A leucine on a helix, flanked by lysines and glutamates, marks this site on small ribosomal subunit protein bS20. A second helix, rich in arginine and lysine, runs alongside it. The binder was an antibody Fv.

Target sequence: MANIKTAKKMILVHERRRKRNVSVKTRIKNVFKAAIATLEKENSAEVRAQSLSAASSTIDKAVAKGIVHKNKAARRKSRLARKINAANAQA

Starting Fv: VH: QVQLVQSGAEVKKPGASVKVSCKASGFTFTNYNIHWVRQAPGQRLEWMGWINPSNGNTIYDAKFQGRVTITRDTSASTAYMELSSLRSEDTAVYYCARSFWGFSIFGVWGQGTLVTVSS VL: DIVMTQSPDSLAVSLGERATINCKSSQSILDEDLDLNALAWYQQKPGQPPKLLIYWVDSRRSGVPDRFSGSGSGTDFTLTISSLQAEDVAVYYCKQYHSLPTFGGGTKVEIK

Here is the predicted structure of the unmutated complex.
């Protein structure tokens, strides 16, 4: 009987964590897509750099929260930065 | 405004070649890859290849390797697609398109050029 | 080559009703470094070039009405028009750009 109350509390804790993690992962995808969207049209290097900075900050915060592994975050940031920096060099 | 304007319709006999032009305006021509895509009547869109106008580098789909040549003239902001040894199955509308920088996502399209190959 | 298979080939939908178009890739189109599926949707009206609607599965291009939405995961993707309008009569194509680009066979959407 005592284990049933403890199990119900753990279920609630896991559900809140799941909802938070989904929200954070969705935010990461959105800022990455926004950064990629700056590659459609001519944009200033400043606009592209600001979008890259926002994406990097968002995924770094997710690493600090334990939602995304640091190696995965580093790979995603490096890939996006390579695209943005190459486009800025062409401008 | 950003646009791609293509040369007019062509009628060719089998064995001939065709060269379609694609003039860019409203953007820095050398900053974006130009792709060529064709569509035969009632058929799906078919990617042919692209050019990087800054250096002239090209990639062709294997189906067209050896028959297609994509070139550009940076002073005219114009890309060209030449298809040789034409057959009746090459009858199609030929499009040029500008992709996003670094991804083959086609945001700007030319109006299309009908090429008809008939005896 | 990655084969893109669309269904249905044609679809008749009443004005204001939902239209649903399916697209399946023959293999993964996930960009693992970006964690995004490389899938776009194009609209083509008779005598016109294709028009980009959606990229990265669900990113609507600027100026595309919000009645157009994309979804999907793995190899299965969907374009939805939540409330069909007269101007939405067209052929719709999916395209992958994970590798050399390939298009689906198209889905013709008509008003019932």
């Amino acid at each position: 009987m005592a284990n049933i109350k403890t199990a119900k509390k753990m279920i609630l804790v896991h559900e809140r964590r799941r909802k938070r993690n989904v929200s954070v992962k969705t935010r990461i995808k959105n800022v990455f897509k926004a950064a990629i969207a700056t590659l459609e049209k001519e944009n200033s290097a400043e606009v592209r750099a600001q979008s890259l900075s926002a994406a990097s900050s968002t995924i770094d915060k997710a690493v600090a929260k334990g939602i995304v592994h640091k190696n995965k975050a580093a790979r995603r940031k490096s890939r996006l930065a390579r695209k943005i920096n190459a486009a800025n060099a062409q401008a | 405004q950003v646009q791609l304007v293509q040369s007019g319709a062509e009628v060719k006999k089998p064995g001939a070649s065709v060269k379609v032009s694609c003039k860019a305006s409203g953007f820095t021509f050398t900053n974006y890859n130009i792709h060529w895509v064709r569509q035969a009547p009632g058929q799906r869109l078919e990617w042919m290849g692209w050019i990087n106008p800054s250096n002239g580098n090209t990639i062709y789909d294997a189906k067209f390797q050896g028959r297609v040549t994509i070139t550009r003239d940076t002073s005219a902001s114009t890309a060209y697609m030449e298809l040789s040894s034409l057959r009746s199955e090459d009858t199609a509308v030929y499009y040029c398109a500008r992709s996003f920088w670094g991804f083959s996502i086609f945001g700007v399209w030319g109006q299309g050029t009908l090429v008809t190959v008939s005896s | 080559d990655i084969v893109m298979t669309q269904s249905p080939d044609s679809l008749a939908v009443s004005l204001g009703e939902r239209a649903t178009i399916n697209c399946k890739s023959s293999q993964s189109i996930l960009d693992e470094d970006l964690d995004l599926n490389a899938l776009a949707w194009y609209q083509q009206k008779p005598g016109q070039p294709p028009k980009l609607l959606i990229y990265w599965v669900d990113s609507r291009r600027s100026g595309v009405p919000d009645r157009f939405s994309g979804s999907g995961s793995g190899t299965d993707f969907t374009l939805t028009i939540s409330s069909l309008q007269a101007e939405d009569v067209a052929v719709y194509y999916c395209k992958q750009y994970h590798s050399l680009p390939t298009f689906g066979g198209g889905t013709k959407v008509e008003i019932k």

Every complex described here was predicted, and every effect on binding was judged from those models rather than measured. Numbering runs sequentially along each chain. Binder residues carry VH or VL, and residues without a prefix belong to the target.

At the start, CDR-H3 covered I36 and L39, CDR-H1 met the loop at K41 and E42, CDR-L1 faced the basic stretch from K72 to R79, and CDR-L2 reached K33 and E40. Each mutant was made from the incumbent, the best design up to that point.

## Mutant 1

The swaps were VH W101->H / VH F103->D / VL L34->I. VH W101 had spanned L39, K83, A86, A87 and Q90, VH F103 had covered I36, L39 and K83, and VL L34 had rested on R79 and L80. The swaps made the modelled binder far less sticky. No reliable pose emerged, perhaps because aspartate put a charge against a hydrophobic patch.

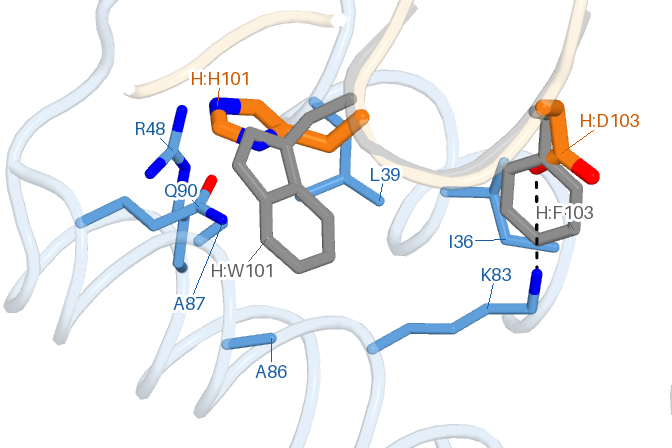
VH W101->H / VH F103->D near I36, L39 and K83, with old side chains gray, new ones orange and target residues blue, as in every close-up. The close-ups each come from a single predicted structure, whose polar contacts are dashed; the text follows the consensus of the predictions, so the two can differ.

## Mutant 2

In VH F100->M / VL D35->G, the phenylalanine had lain against L39 and E40, and the aspartate had formed salt bridges with K72 and R76. Predicted affinity dropped steeply from the incumbent's. The complex could not be placed with confidence. Trading a flat ring for a flexible chain while loosening CDR-L1 with glycine may have been responsible.

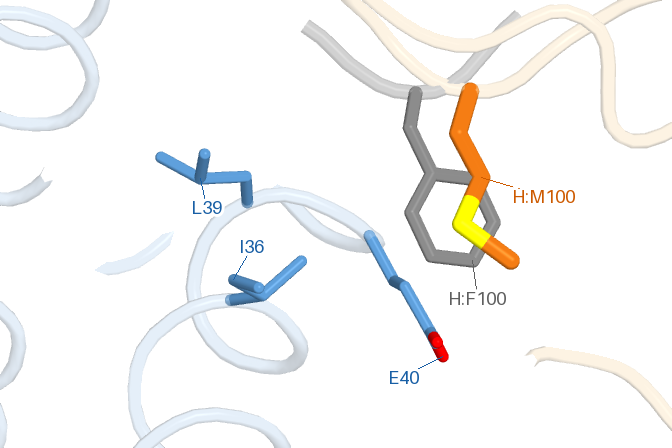
VH F100->M beside I36, L39 and E40.

## Mutant 3

VL D31->T / VL D33->N / VL L36->M all fell in CDR-L1. VL D31 had no stable contact, VL D33 had paired with R75, and VL L36 had touched K33. The model estimated that binding was greatly diminished. It found no trustworthy pose, plausibly because the loop lost two negative charges opposite a basic helix.

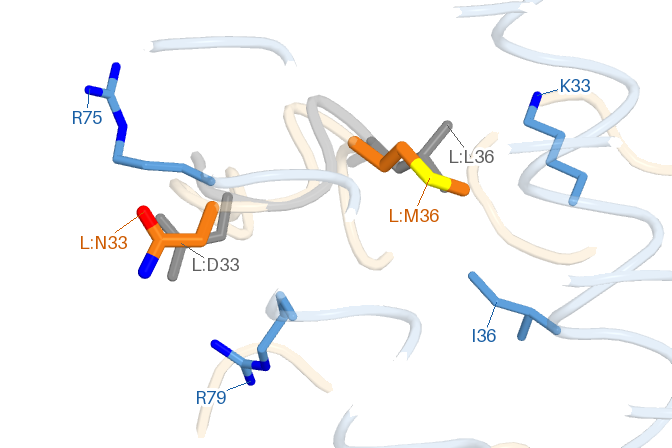
VL D33->N / VL L36->M with K33, R75 and R79.

## Mutant 4

Next came VH T28->D / VL D31->E / VL S59->N. VH T28 had hydrogen-bonded to E42 through backbone and side chain, VL D31 had been free, and VL S59 had grazed K33. The mutant was expected to fall far short of the incumbent. Its placement was uncertain, but an aspartate beside E42 suggested charge repulsion.

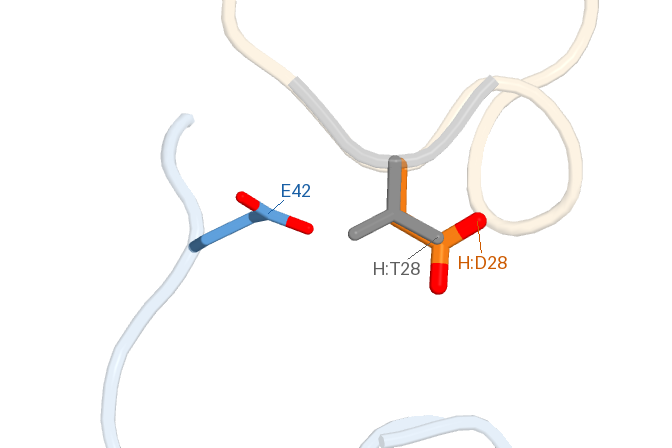
VH T28->D near E42, with the mutant laid onto the earlier pose.

## Mutant 5

VH F100->M / VH W101->A / VH G102->S rewrote the tip of CDR-H3, where the two rings had met L39 and the glycine backbone had bonded to K83. The combination was predicted to strongly disfavor complex formation. No dependable pose remained, and removing both rings together may have left too little surface against L39.

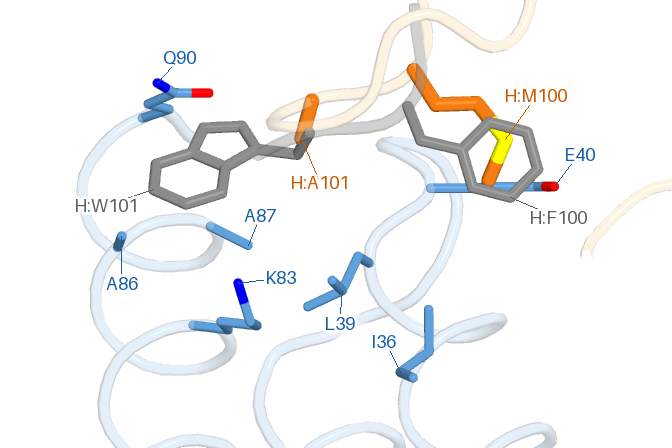
VH F100->M / VH W101->A around L39, E40, K83 and A87.

## Mutant 6

VL D33->W / VL D35->E replaced the partner of R75 and the partner of K72 and R76. The result was a decline in computed binding. VL E35 kept both its salt bridges, whereas VL W33 only lay against R75 and R79. That pointed to the lost charge at VL 33 as the likelier cost.

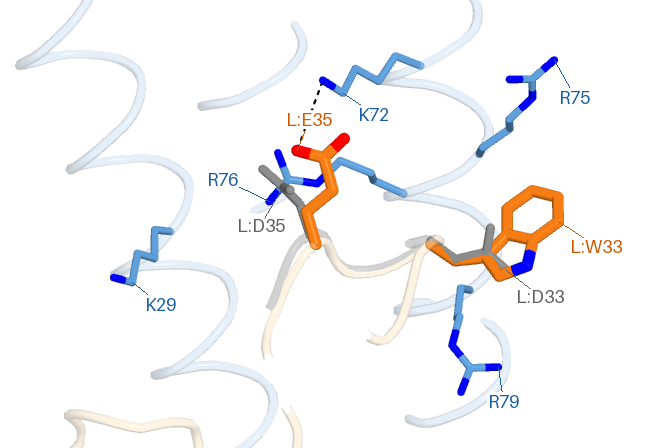
VL D33->W / VL D35->E facing K72, R75, R76 and R79.

## Mutant 7

VH F100->Y / VL Y55->H changed the ring on L39 and E40 and a framework residue that had brushed A37. The modelled binder was about as sticky as before. VH Y100 kept the packing and added a hydrogen bond to E40, while VL H55 made no lasting contact. A hydroxyl apparently fitted here without a net benefit, and the starting design stayed the incumbent.

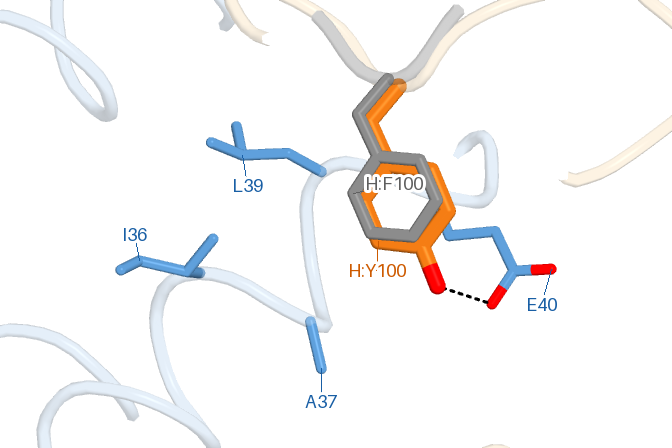
VH F100->Y beside A37, L39 and E40.

## Mutant 8

VL D33->E / VL D35->A / VL W56->L altered the acid paired with R75, the acid paired with K72 and R76, and a ring on K33 and I36. Predicted affinity improved, and this mutant became the incumbent.

VL E33 now bridged R79 and R82, while VL A35 gave up its salt bridges but still touched R76. VL L56 kept the ring's packing and added a backbone hydrogen bond to K33. Glutamate's longer reach and leucine's smaller bulk may have seated the light chain better. The bridges to K72 and R76 were dispensable in this combination.

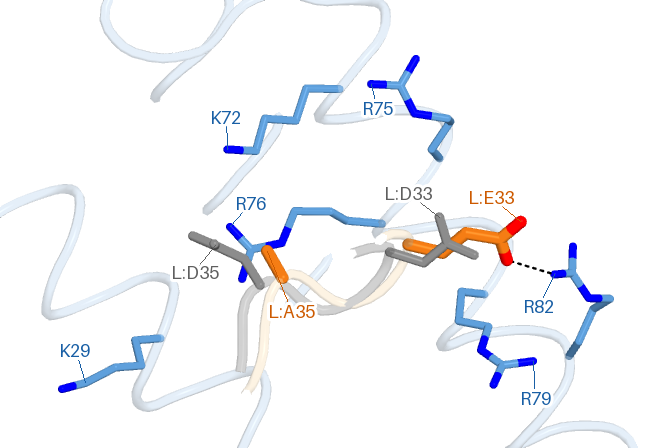
VL D33->E / VL D35->A with K72, R75, R76, R79 and R82.

## Mutant 9

VH F100->L / VL R61->N changed two neighbors of E40: the ring that also covered L39, and the arginine that formed a salt bridge with it. The model estimated a large loss of binding. VH L100 still reached both residues, but VL N61 held nothing. VH W101 lost L39, and VH Y32 stopped packing on E42. Weakening the grip around E40 seemed to unsettle the adjacent loops.

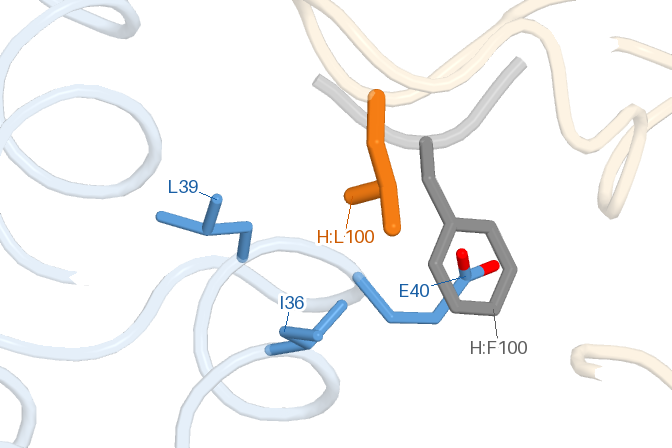
VH F100->L near I36, L39 and E40.

## Mutant 10

In VH N31->K / VH G102->S / VL P101->T, the asparagine had skimmed E42, Q90 and A91, the glycine had bonded to K83 through its backbone, and the proline had no steady contact. The mutant was expected to surpass the incumbent, and all three swaps were carried forward.

VH K31 formed a salt bridge with E42. VH S102 kept the backbone bond, packed against K83 and added a hydrogen bond to that residue's backbone. VL T101 made no steady contact either, so the new VH interactions offered the likelier explanation.

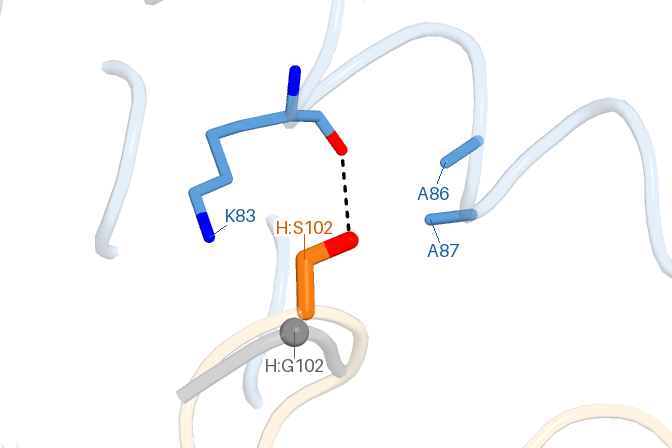
VH G102->S with K83, A86 and A87.

## Mutant 11

The swaps were VH Y32->K / VH W101->V / VL L34->E. The tyrosine had bonded to the backbone of K41 and E42, the tryptophan had contacted L39, A86 and A87, and the leucine had rested on R79 and L80. Complex formation was predicted to be much less favorable.

VH K32 bonded only to the E40 backbone, and VH V101 kept L39 and A87. VL E34 gained a salt bridge with R79 but left L80. VH S102 lost its bonds to K83, and VL E33 lost R82. One new ion pair apparently could not repay the lost packing and bonds.

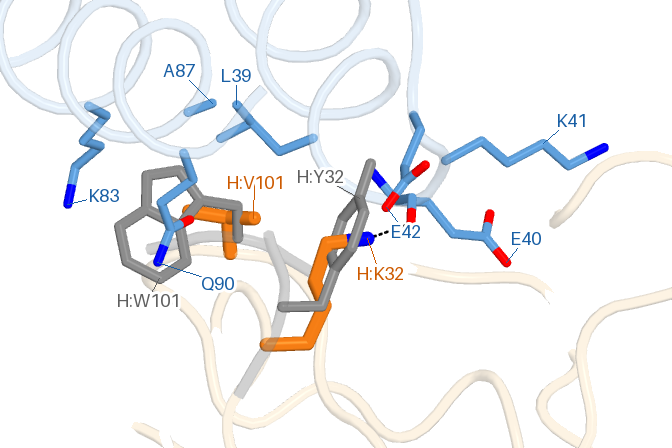
VH Y32->K / VH W101->V near L39, E40, K41, E42 and A87.

## Mutant 12

VH Y32->F / VH W101->G removed the hydroxyl bonded to the K41 and E42 backbone, along with the indole on A86 and A87. Computed binding improved, making this the new incumbent.

VH F32 packed against K41 and E42, while VH G101 only grazed L39. VH S102 lost its earlier packing and backbone bonds at K83, though its side chain bonded there. VH T30 gained hydrogen bonds to Q90 and A91, and VH N52 settled against Q90. Removing the indole may have let the target's C-terminus approach CDR-H1 and CDR-H2.

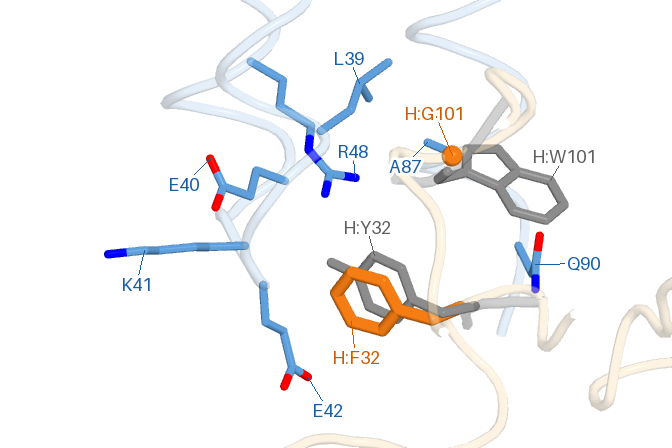
VH Y32->F / VH W101->G with L39, K41, E42, A87 and Q90.

## Mutant 13

VH F100->W / VL D31->Y / VL L56->T changed the ring on L39 and E40, an acid that by now bridged R79, and the leucine on K33 and I36. The modelled binder became less sticky. VH W100 spread onto I36 and A37, but VL Y31 lost the bridge and VL T56 lost I36. The pose shifted, possibly to fit the larger ring, and hydrogen bonds to Q90 and A91 disappeared.

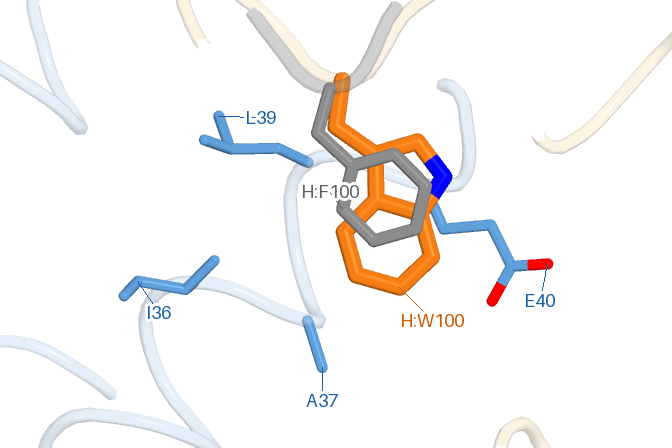
VH F100->W against I36, A37, L39 and E40.

## Mutant 14

In VH N33->Y / VH F100->L / VH S102->D, the asparagine had bonded to Q90, the ring had covered L39 and E40, and the serine had bonded to K83. Predicted affinity fell sharply. VH D102 formed a salt bridge with K83, but VH Y33 merely packed on Q90. VH L100 left E40 for A87, and VH R98 lost the E40 backbone. Slippage of CDR-H3 probably outweighed the new ion pair.

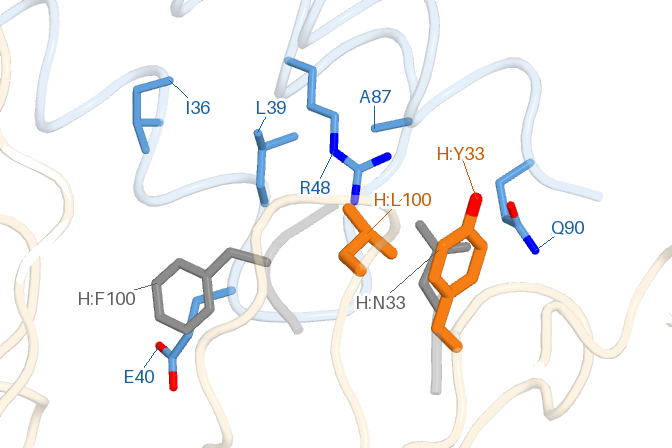
VH N33->Y / VH F100->L near L39, E40, A87 and Q90.

## Mutant 15

VH N33->Y / VL L34->E / VL L36->S replaced a hydrogen-bond partner of Q90, the leucine on R79 and L80, and the leucine on K33. The model estimated far weaker binding and gave no credible pose. The basic surface may need nonpolar contact as well as charge, since lysine and arginine have long aliphatic stems.

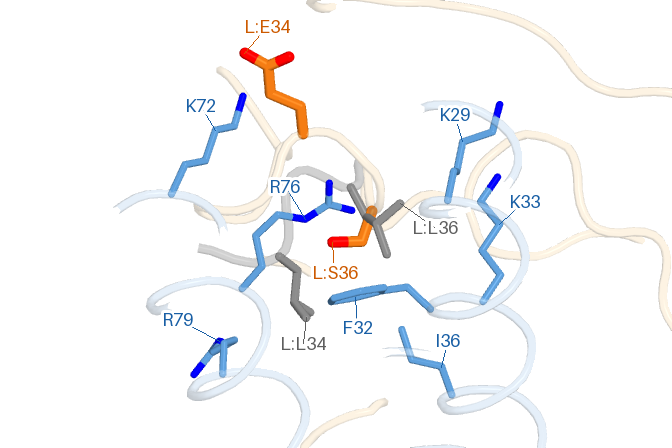
VL L34->E / VL L36->S near K33, R76 and R79, with the mutant laid onto the earlier pose.

## Mutant 16

VH K31->R / VH F32->L / VH F100->Y changed the salt-bridge partner of E42 and the rings on K41 and E42 and on L39 and E40. The mutant was expected to fall short of the incumbent. VH Y100 reached across to bond with E42, but VH R31 made no bridge, VH L32 turned to Q90, and VH T28 lost its backbone bond to E42. Since tyrosine had been tolerated in mutant 7, the CDR-H1 swaps looked more suspect.

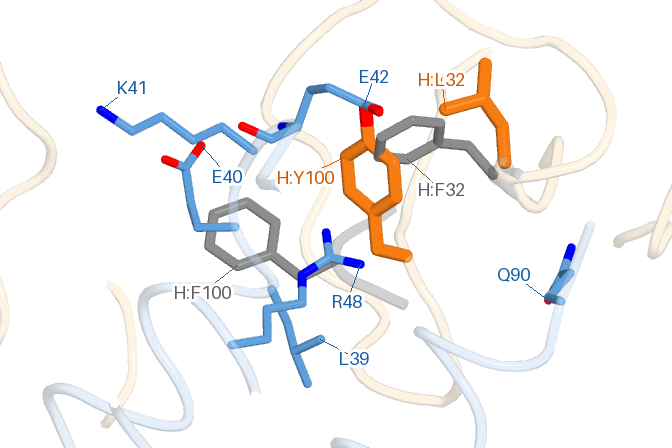
VH F32->L / VH F100->Y with L39, E40, E42 and Q90, the old binder laid onto the new pose.

## Mutant 17

In VH K31->Q / VH S99->I / VL R61->H, the lysine had paired with E42, the serine had brushed L39, and the arginine had paired with E40. The swaps were predicted to disfavor complex formation. The pose moved, with VH Q31 bonding to N88, VH I99 grazing it and VH T30 releasing Q90 and A91. VL H61 only packed on E40. Losing both salt bridges probably let the Fv slide.

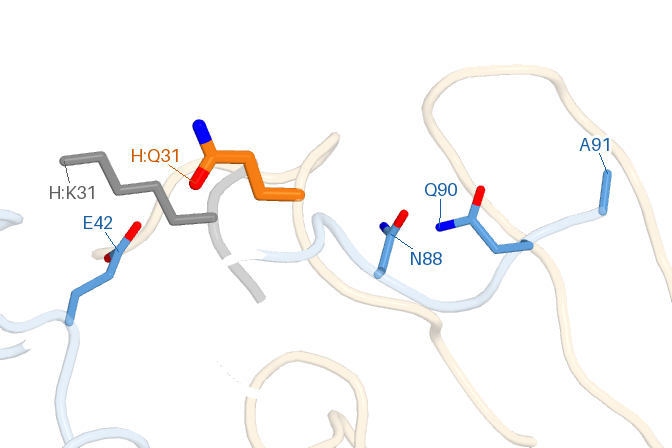
VH K31->Q among E42, N88, Q90 and A91.

## Mutant 18

VH G101->E / VL L34->F / VL D58->N replaced the glycine near L39, the leucine on R79 and L80, and an acid bridging K29 and K33. The result was a large decline in computed binding. VL F34 added contacts with F32, I36 and K83, but VH E101 scarcely reached Q90, and VL N58 kept just a hydrogen bond to K33. Salt bridges to E42 and R82 also vanished, suggesting that the extra packing could not offset the lost charge pairing.

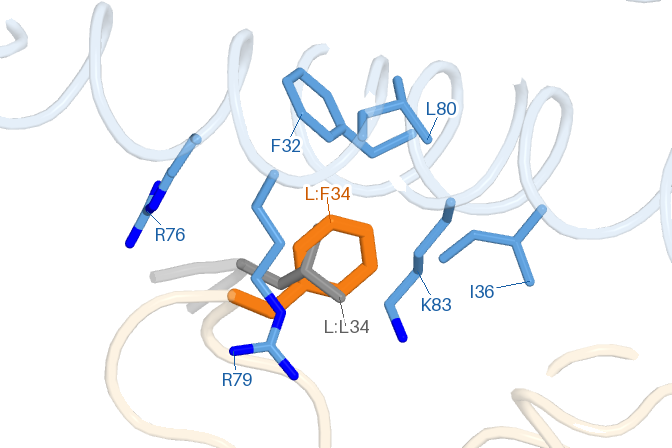
VL L34->F among F32, I36, R79, L80 and K83.

## What the target wants

The best design was mutant 12, with a confidently modelled interface and predicted binding far above the start's. It carried VH N31->K / VH Y32->F / VH W101->G / VH G102->S and VL D33->E / VL D35->A / VL W56->L / VL P101->T.

Final Fv: VH: QVQLVQSGAEVKKPGASVKVSCKASGFTFTKFNIHWVRQAPGQRLEWMGWINPSNGNTIYDAKFQGRVTITRDTSASTAYMELSSLRSEDTAVYYCARSFGSFSIFGVWGQGTLVTVSS VL: DIVMTQSPDSLAVSLGERATINCKSSQSILDEELALNALAWYQQKPGQPPKLLIYLVDSRRSGVPDRFSGSGSGTDFTLTISSLQAEDVAVYYCKQYHSLTTFGGGTKVEIK

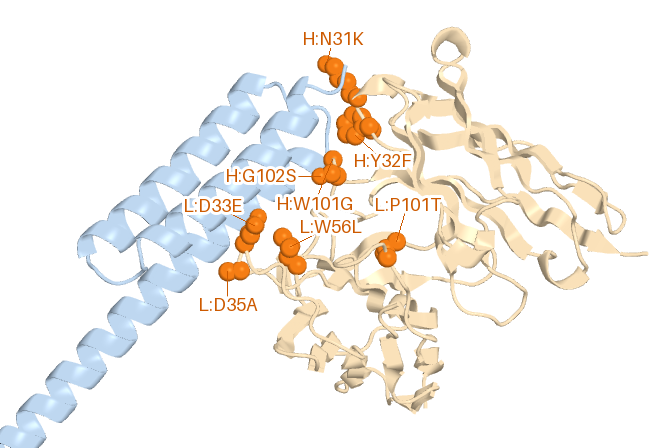
The final complex, with the target pale blue, the binder pale orange and side chains that differ from the start as orange spheres.

No swap was tested alone, so preferences at single positions remain inferences. The predictions favored a hydrophobic center, with phenylalanines at VH 100 and VH 103 over L39, and leucines at VL 34, VL 36 and VL 56 against L80, K33 and I36. Glycine at VH 101 and serine at VH 102 suited the loop tip, alongside polar contacts from VH T30, VH N33 and VH N52 to Q90.

Around that center, they favored matched charges: acids at VL 31, VL 33 and VL 58 for R79, R82, K29 and K33, arginine at VL 61 for E40, and lysine at VH 31 for E42. The E42 loop also suited threonine at VH 28 and phenylalanine at VH 32, while alanine sufficed at VL 35.

The models argued against methionine or leucine at VH 100, against the replacements tried for VL L34, and against acids at VH 28 or VH 103. They also discouraged giving up the salt bridges to E40 and E42, or adding bulk and new ion pairs at the expense of existing contacts.